The target, ribosomal protein bS18-alanine N-acetyltransferase from Calditrichota (possibly one domain of it): MTLKIRRMREDDVETVAHLEREIFPDPWSADSFYHEVANTKLSYPCVLTKDSIILAYAVVWFYAGELHIGNLAVRPSRQKQGLGGRLLQHILDRFSQAEVAYLEVRKSNKPAIRLYEKFGFIPLTVRKGYYSNGEDAIVMFKKCTK

The starting binder, a 73-residue minibinder: MEERRERVKREMIELARERSPETAERIEEALDRLERGEIDLEEVLEIARKEGLFFYKKFMRLLIFFFGFLEDR

The site on the target included helix residues Asp31, Ser32, His35 and Glu36, strand residues Trp61, Tyr63, His68, Glu104 and Arg127, and loop residues Trp28, Asn39, Leu42 and Tyr130. The binder met it mainly through helix 3, helix 4 and the loop between them. All structures and binding effects here came from computation, not measurement. Each step made replacements in the reference, the best binder so far, and was compared with it.

## Step 1: Positions 42 and 61

For glutamate 42 to aspartate with arginine 61 to tryptophan, the model expected binding to fall sharply. In the reference, binder Glu42 in helix 3 made a backbone hydrogen bond with target Tyr63, and binder Arg61 in helix 4 lay against target Trp28. The variant could not be placed reliably, so contacts offered no explanation.

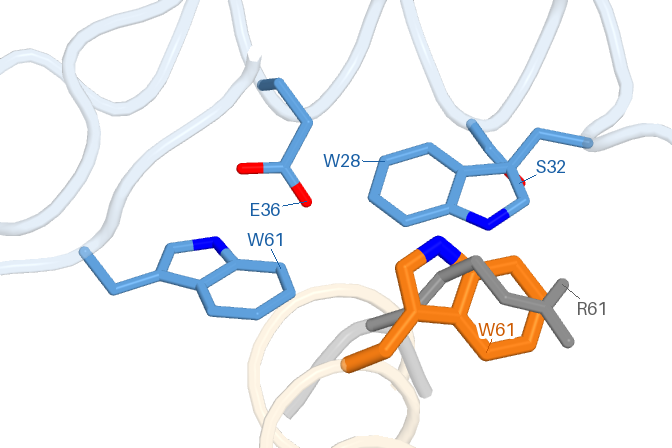
Arginine 61 to tryptophan near target Trp28, Glu36 and Trp61, with the old side chain gray, the new one orange and target residues blue. Each close-up shows one of several predicted models, with close polar atoms joined by dashes; the text goes by what most predictions agree on, which may be fewer bonds.

## Step 2: Positions 4 and 55

Introducing arginine 4 to asparagine and phenylalanine 55 to glutamate brought no real shift in predicted binding. Binder helix 1 lost its salt bridge to target Asp31. In the loop, Glu55 kept the phenylalanine's contact with target Tyr102 and backbone hydrogen bond to Arg127, but no longer rested against that arginine. A new hydrogen bond from binder Tyr56 to target Arg127 may have compensated.

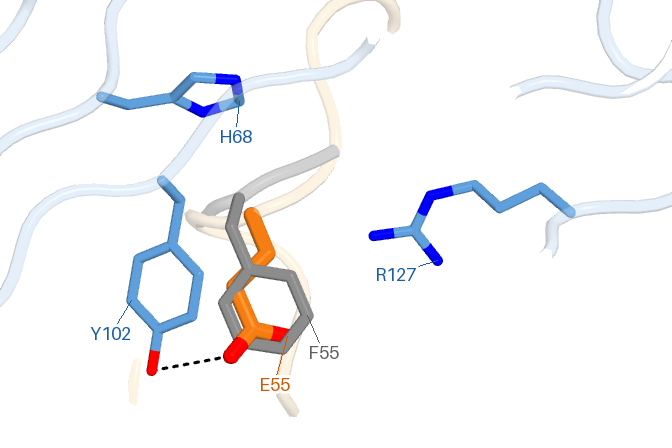
Phenylalanine 55 to glutamate near target His68, Tyr102 and Arg127.

## Step 3: Position 64

Edited by isoleucine 64 to valine, the binder was predicted to bind more strongly, and this became the reference. The helix 4 isoleucine had touched target His35, Glu36, Asn39 and Leu42, while valine kept only His35 and Glu36. Fewer contacts did not explain the gain, though a smaller branched side chain may have fitted more easily.

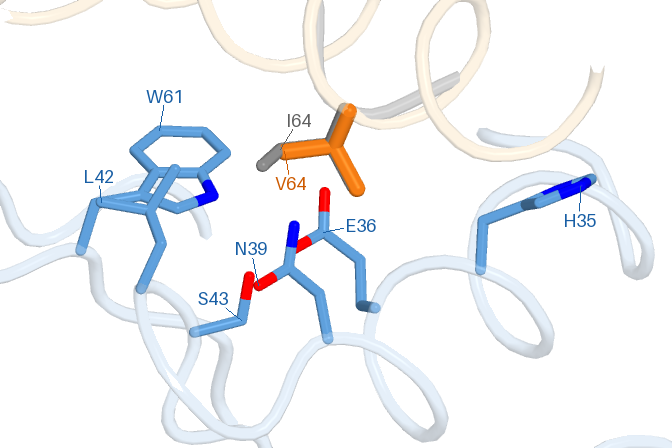
Isoleucine 64 to valine among target His35, Glu36, Asn39 and Leu42.

## Step 4: Position 55

Under phenylalanine 55 to aspartate, predicted affinity went down steeply, and no dependable binding arrangement emerged. Binder Phe55 had leaned on target Tyr102 and made a backbone hydrogen bond with Arg127. Since glutamate had been tolerated in step 2, negative charge alone seemed an unlikely cause.

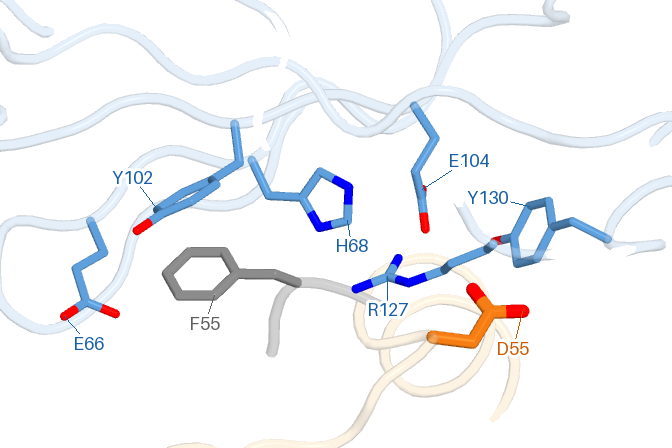
Phenylalanine 55 to aspartate, laid onto the earlier pose, near target Tyr102, Glu104 and Arg127.

## Step 5: Positions 46 and 68

Modelled binding after glutamate 46 to tyrosine and glycine 68 to arginine deteriorated greatly. Binder Glu46 in helix 3 had touched and hydrogen-bonded to target Tyr63, while Gly68 in helix 4 only grazed target His35. Both replacements added bulk, but with the variant's position uncertain, neither could be singled out.

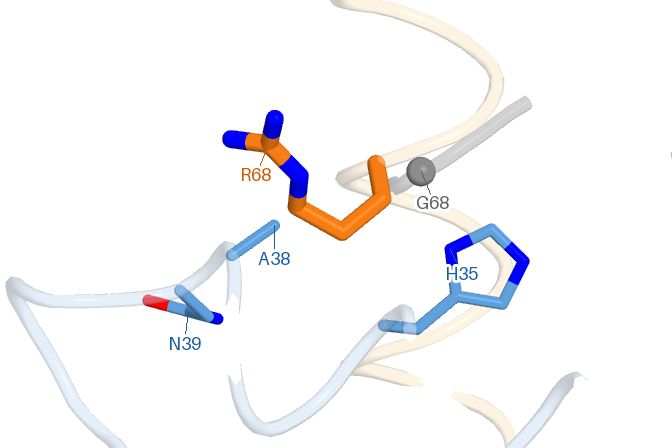
Glycine 68 to arginine near target His35, Ala38 and Asn39.

## Step 6: Positions 65 and 72

For phenylalanine 65 to tryptophan with aspartate 72 to histidine, the model expected binding to hold. In helix 4, tryptophan kept contact with target Asp31 and His35, lost Ser32 and gained a hydrogen bond to His35, plausibly an even trade. Binder loop position 72 lost only a faint touch on target His35.

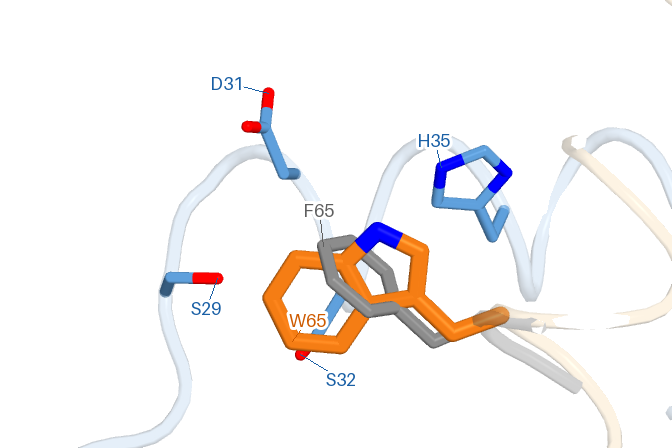
Phenylalanine 65 to tryptophan near target Asp31, Ser32 and His35.

## Step 7: Position 45

Introducing leucine 45 to alanine left predicted binding about the same. Like leucine, the alanine in helix 3 reached target Leu42 and Tyr63, and binder Leu41 now also met target Leu42. A large side chain was apparently unnecessary here.

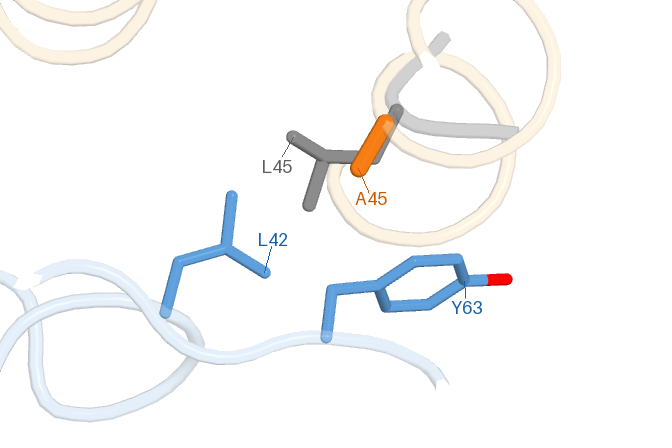
Leucine 45 to alanine beside target Leu42 and Tyr63.

## Step 8: Positions 46 and 54

Edited by glutamate 46 to lysine and phenylalanine 54 to tyrosine, the binder was expected to bind far less strongly. Binder Lys46 lost the hydrogen bond to target Tyr63 and scarcely reached it. In the loop, Tyr54 gained hydrogen bonds to the backbone of target Tyr63 and Glu66, but gave up the phenylalanine's packing against Trp61, Phe62 and His68. The new polar bonds apparently did not cover the combined losses.

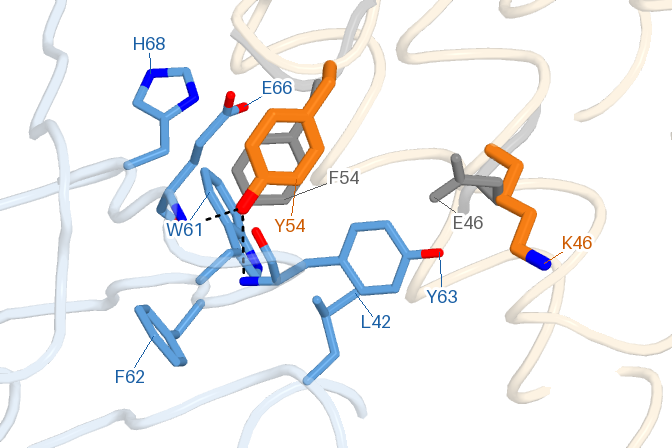
Phenylalanine 54 to tyrosine and glutamate 46 to lysine near target Trp61, Tyr63, Glu66 and His68.

## Step 9: Positions 42 and 46

Under glutamate 42 to lysine and glutamate 46 to arginine, computed affinity went down sharply. Both binder glutamates had formed hydrogen bonds with target Tyr63. Reversing their charges may have disturbed this face of helix 3, but the model gave no trustworthy complex to check.

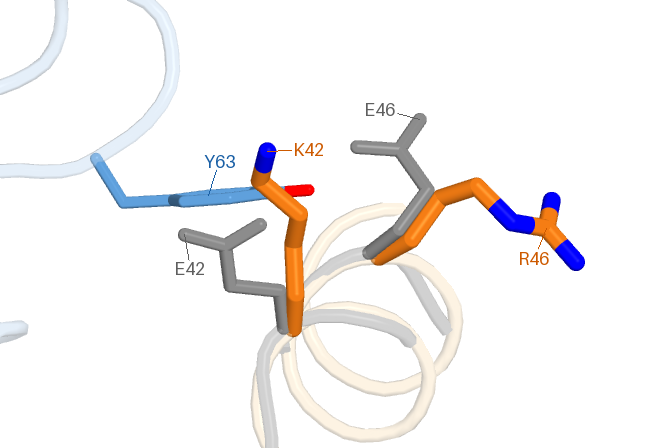
Glutamate 42 to lysine and glutamate 46 to arginine beside target Tyr63.

## Step 10: Positions 42 and 67

Predicted binding after glutamate 42 to valine and phenylalanine 67 to histidine deteriorated. Binder Val42 rested against target Tyr63 without the earlier backbone hydrogen bond, and His67 in helix 4 lost the phenylalanine's light touch on target Asn39. The missing hydrogen bond was a plausible cause, though not an isolated one.

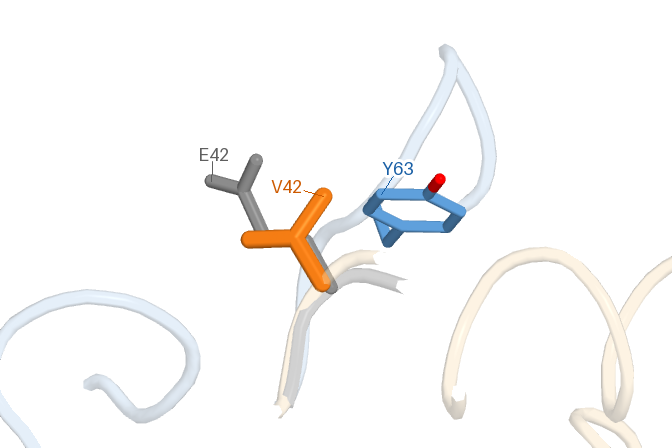
Glutamate 42 to valine beside target Tyr63.

## Step 11: Positions 46 and 58

For glutamate 46 to methionine with lysine 58 to valine, the model expected binding to fall. Binder Met46 hardly met target Tyr63. In helix 4, Lys58 had lain along target Tyr130 and hydrogen-bonded with it, whereas valine only brushed it. Both nonpolar replacements cost hydrogen bonds, and either could have mattered.

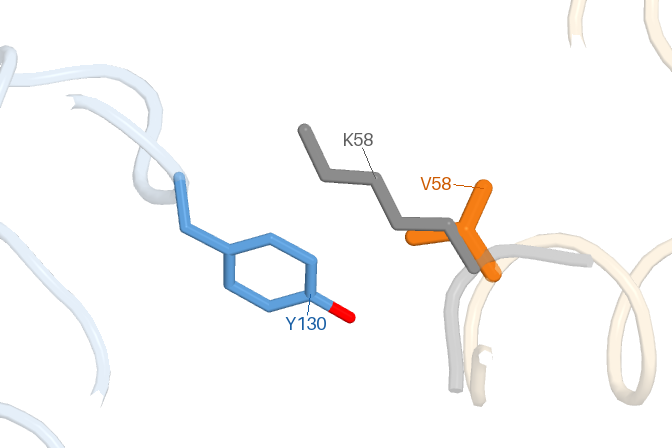
Lysine 58 to valine beside target Tyr130.

## Step 12: Position 54

Introducing phenylalanine 54 to glutamate brought a large decline in predicted binding, with no reliable placement. The binder's ring had nestled among target Trp61, Phe62, Tyr63, Glu66 and His68. A carboxylate probably suited this largely aromatic patch poorly and may have been repelled by target Glu66.

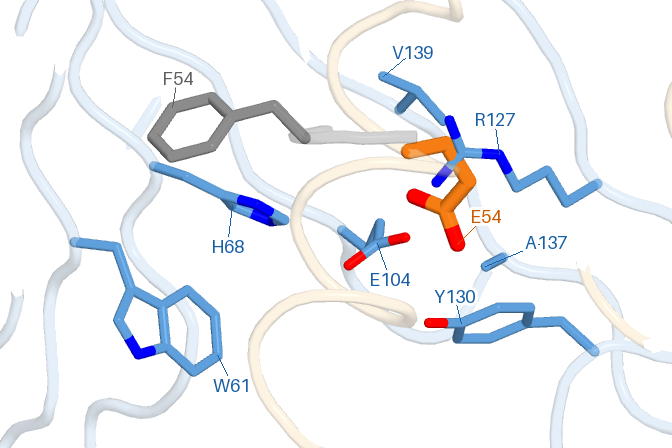
Phenylalanine 54 to glutamate, laid onto the earlier pose, near target Trp61, His68 and Glu104.

## Step 13: Positions 57 and 58

Edited by lysine 57 to isoleucine and lysine 58 to tryptophan, the binder was predicted to bind less strongly. Ile57 in helix 4 stayed against target Trp61, Gly70 and Glu104, but lost the lysine's contact with Trp28 and hydrogen bonds with Gly70 and Tyr130. Binder Trp58 retained only a backbone hydrogen bond to target Tyr130. Bulky hydrophobic groups seemed a poor substitute for these polar links.

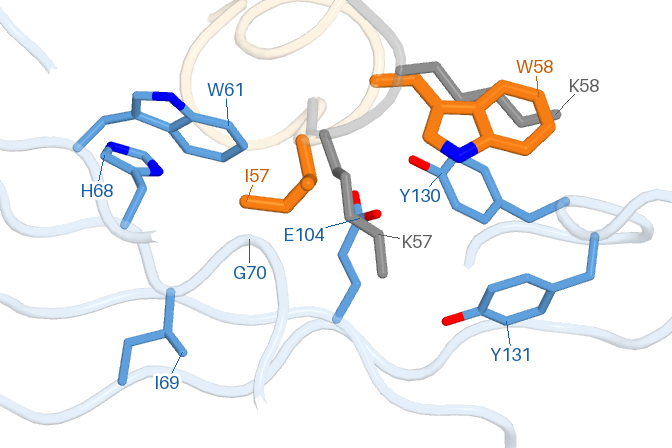
Lysine 57 to isoleucine and lysine 58 to tryptophan near target Trp61, Gly70, Glu104 and Tyr130.

## Step 14: Position 69

Under phenylalanine 69 to tyrosine, predicted affinity held steady. The helix 4 phenylalanine had only skimmed target His35, and tyrosine made no lasting contact, so the added hydroxyl probably had little to act on.

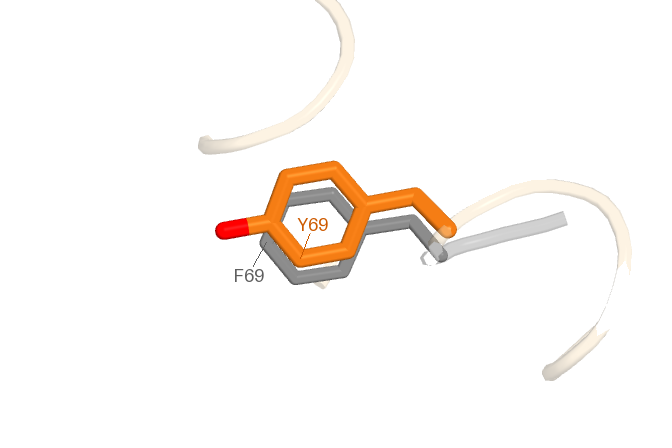
Phenylalanine 69 to tyrosine, with no target residue close enough to draw.

## Step 15: Positions 56 and 57

Modelled binding after tyrosine 56 to methionine and lysine 57 to serine improved, and both were carried forward. Binder position 56, in helix 4, traded contact with target Arg127 for Tyr130. Binder Ser57 lost target Trp28 and Gly70, but kept Trp61 and the backbone hydrogen bonds with Glu104 and Tyr130, and added hydrogen bonds to His68 and Glu104. A short hydroxyl may have suited these polar partners, although the credit belonged to the pair.

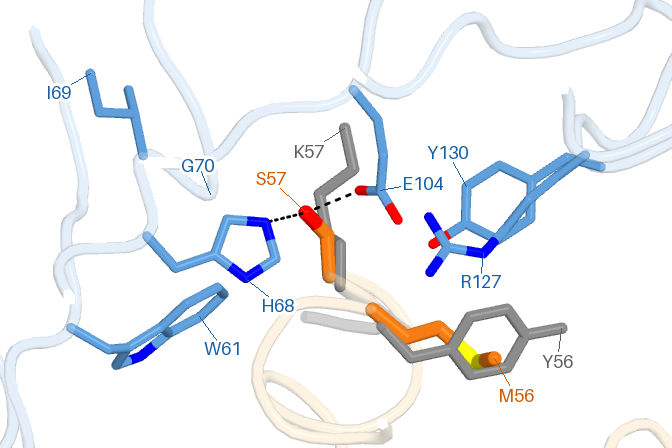
Lysine 57 to serine and tyrosine 56 to methionine near target His68, Glu104, Arg127 and Tyr130.

## Step 16: Positions 46 and 56

For glutamate 46 to serine with methionine 56 to tyrosine, the model expected binding to fall. Binder Ser46 held target Tyr63 only through a backbone hydrogen bond, while the restored Tyr56 touched target Arg127 as well as Tyr130. Losing glutamate's reach may have hurt, but so may losing the methionine.

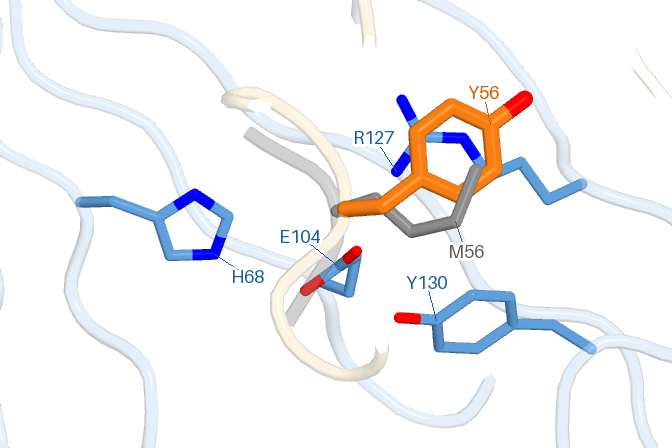
Methionine 56 to tyrosine near target Arg127 and Tyr130.

## Step 17: Positions 55 and 65

Introducing phenylalanine 55 to aspartate and phenylalanine 65 to asparagine improved predicted binding, giving a new reference. Binder Asp55 left target Tyr102 and formed a salt bridge with Arg127 and a hydrogen bond with Tyr130, despite the like charge of nearby Glu104. Binder Asn65 exchanged aromatic packing on target Asp31 and His35 for hydrogen bonds to Ser32 and His35. Elsewhere, binder Arg49 lost its salt bridge to target Glu66.

The same aspartate had fared very badly in step 4. Its effect therefore seemed to depend on context, whether the new Met56 and Ser57 beside it or the accompanying Asn65.

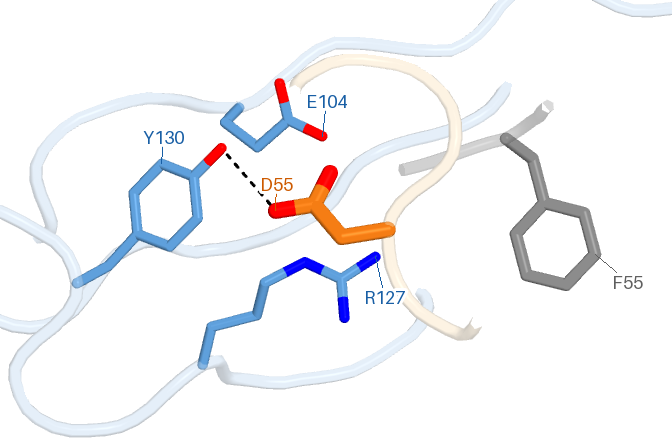
Phenylalanine 55 to aspartate, with the old binder laid onto the new pose, near target Glu104, Arg127 and Tyr130.

## Step 18: Positions 4 and 61

Edited by arginine 4 to lysine and arginine 61 to histidine, the binder was expected to bind about as strongly. Binder Lys4 preserved the salt bridge to target Asp31. Binder His61 kept contact with target Trp28 and Trp61 and added a hydrogen bond to Glu36, without evident benefit. Neither replacement was kept.

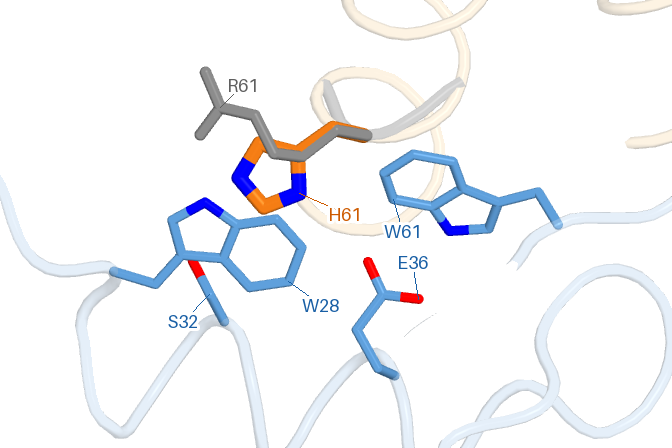
Arginine 61 to histidine near target Trp28, Glu36 and Trp61.

## The final binder and its site

The best design came from step 17 and carried Asp55, Met56, Ser57, Val64 and Asn65. Its interface was modelled with confidence, and its predicted binding was far better than at the start.

Its sequence: MEERRERVKREMIELARERSPETAERIEEALDRLERGEIDLEEVLEIARKEGLFDMSKFMRLLVNFFGFLEDR

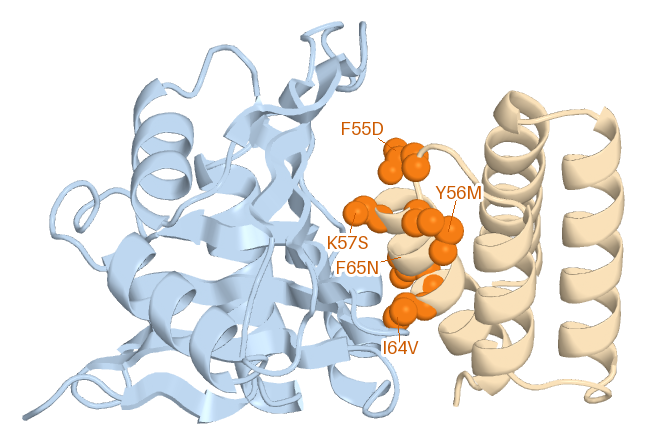
The final complex, with the target pale blue, the binder pale orange and side chains that differ from the start as orange spheres.

The predictions favored a compact hydrophobic side chain at binder position 64, against target His35 and Glu36, and phenylalanine at 54, although its final contact was a backbone hydrogen bond with target Arg127. They also favored short polar side chains with specific partners: binder Ser57 with target His68, Asp55 with Arg127 and Tyr130, and Asn65 with Ser32 and His35. These arrived in pairs, Ser57 with Met56 and Asp55 with Asn65, and the aspartate helped only as part of that later design.

Binder Glu42 and Glu46, facing target Tyr63, were best retained, as was Lys58. Every variant replacing any of them was predicted to bind worse, though always with a second change. Binder Met60 and Arg61 supplied contact with target Trp61, while positions 4, 45, 69 and 72 tolerated the replacements tried. The predictions argued against an acid at 54, paired positive charges at 42 and 46, and bulky hydrophobic groups together at 57 and 58.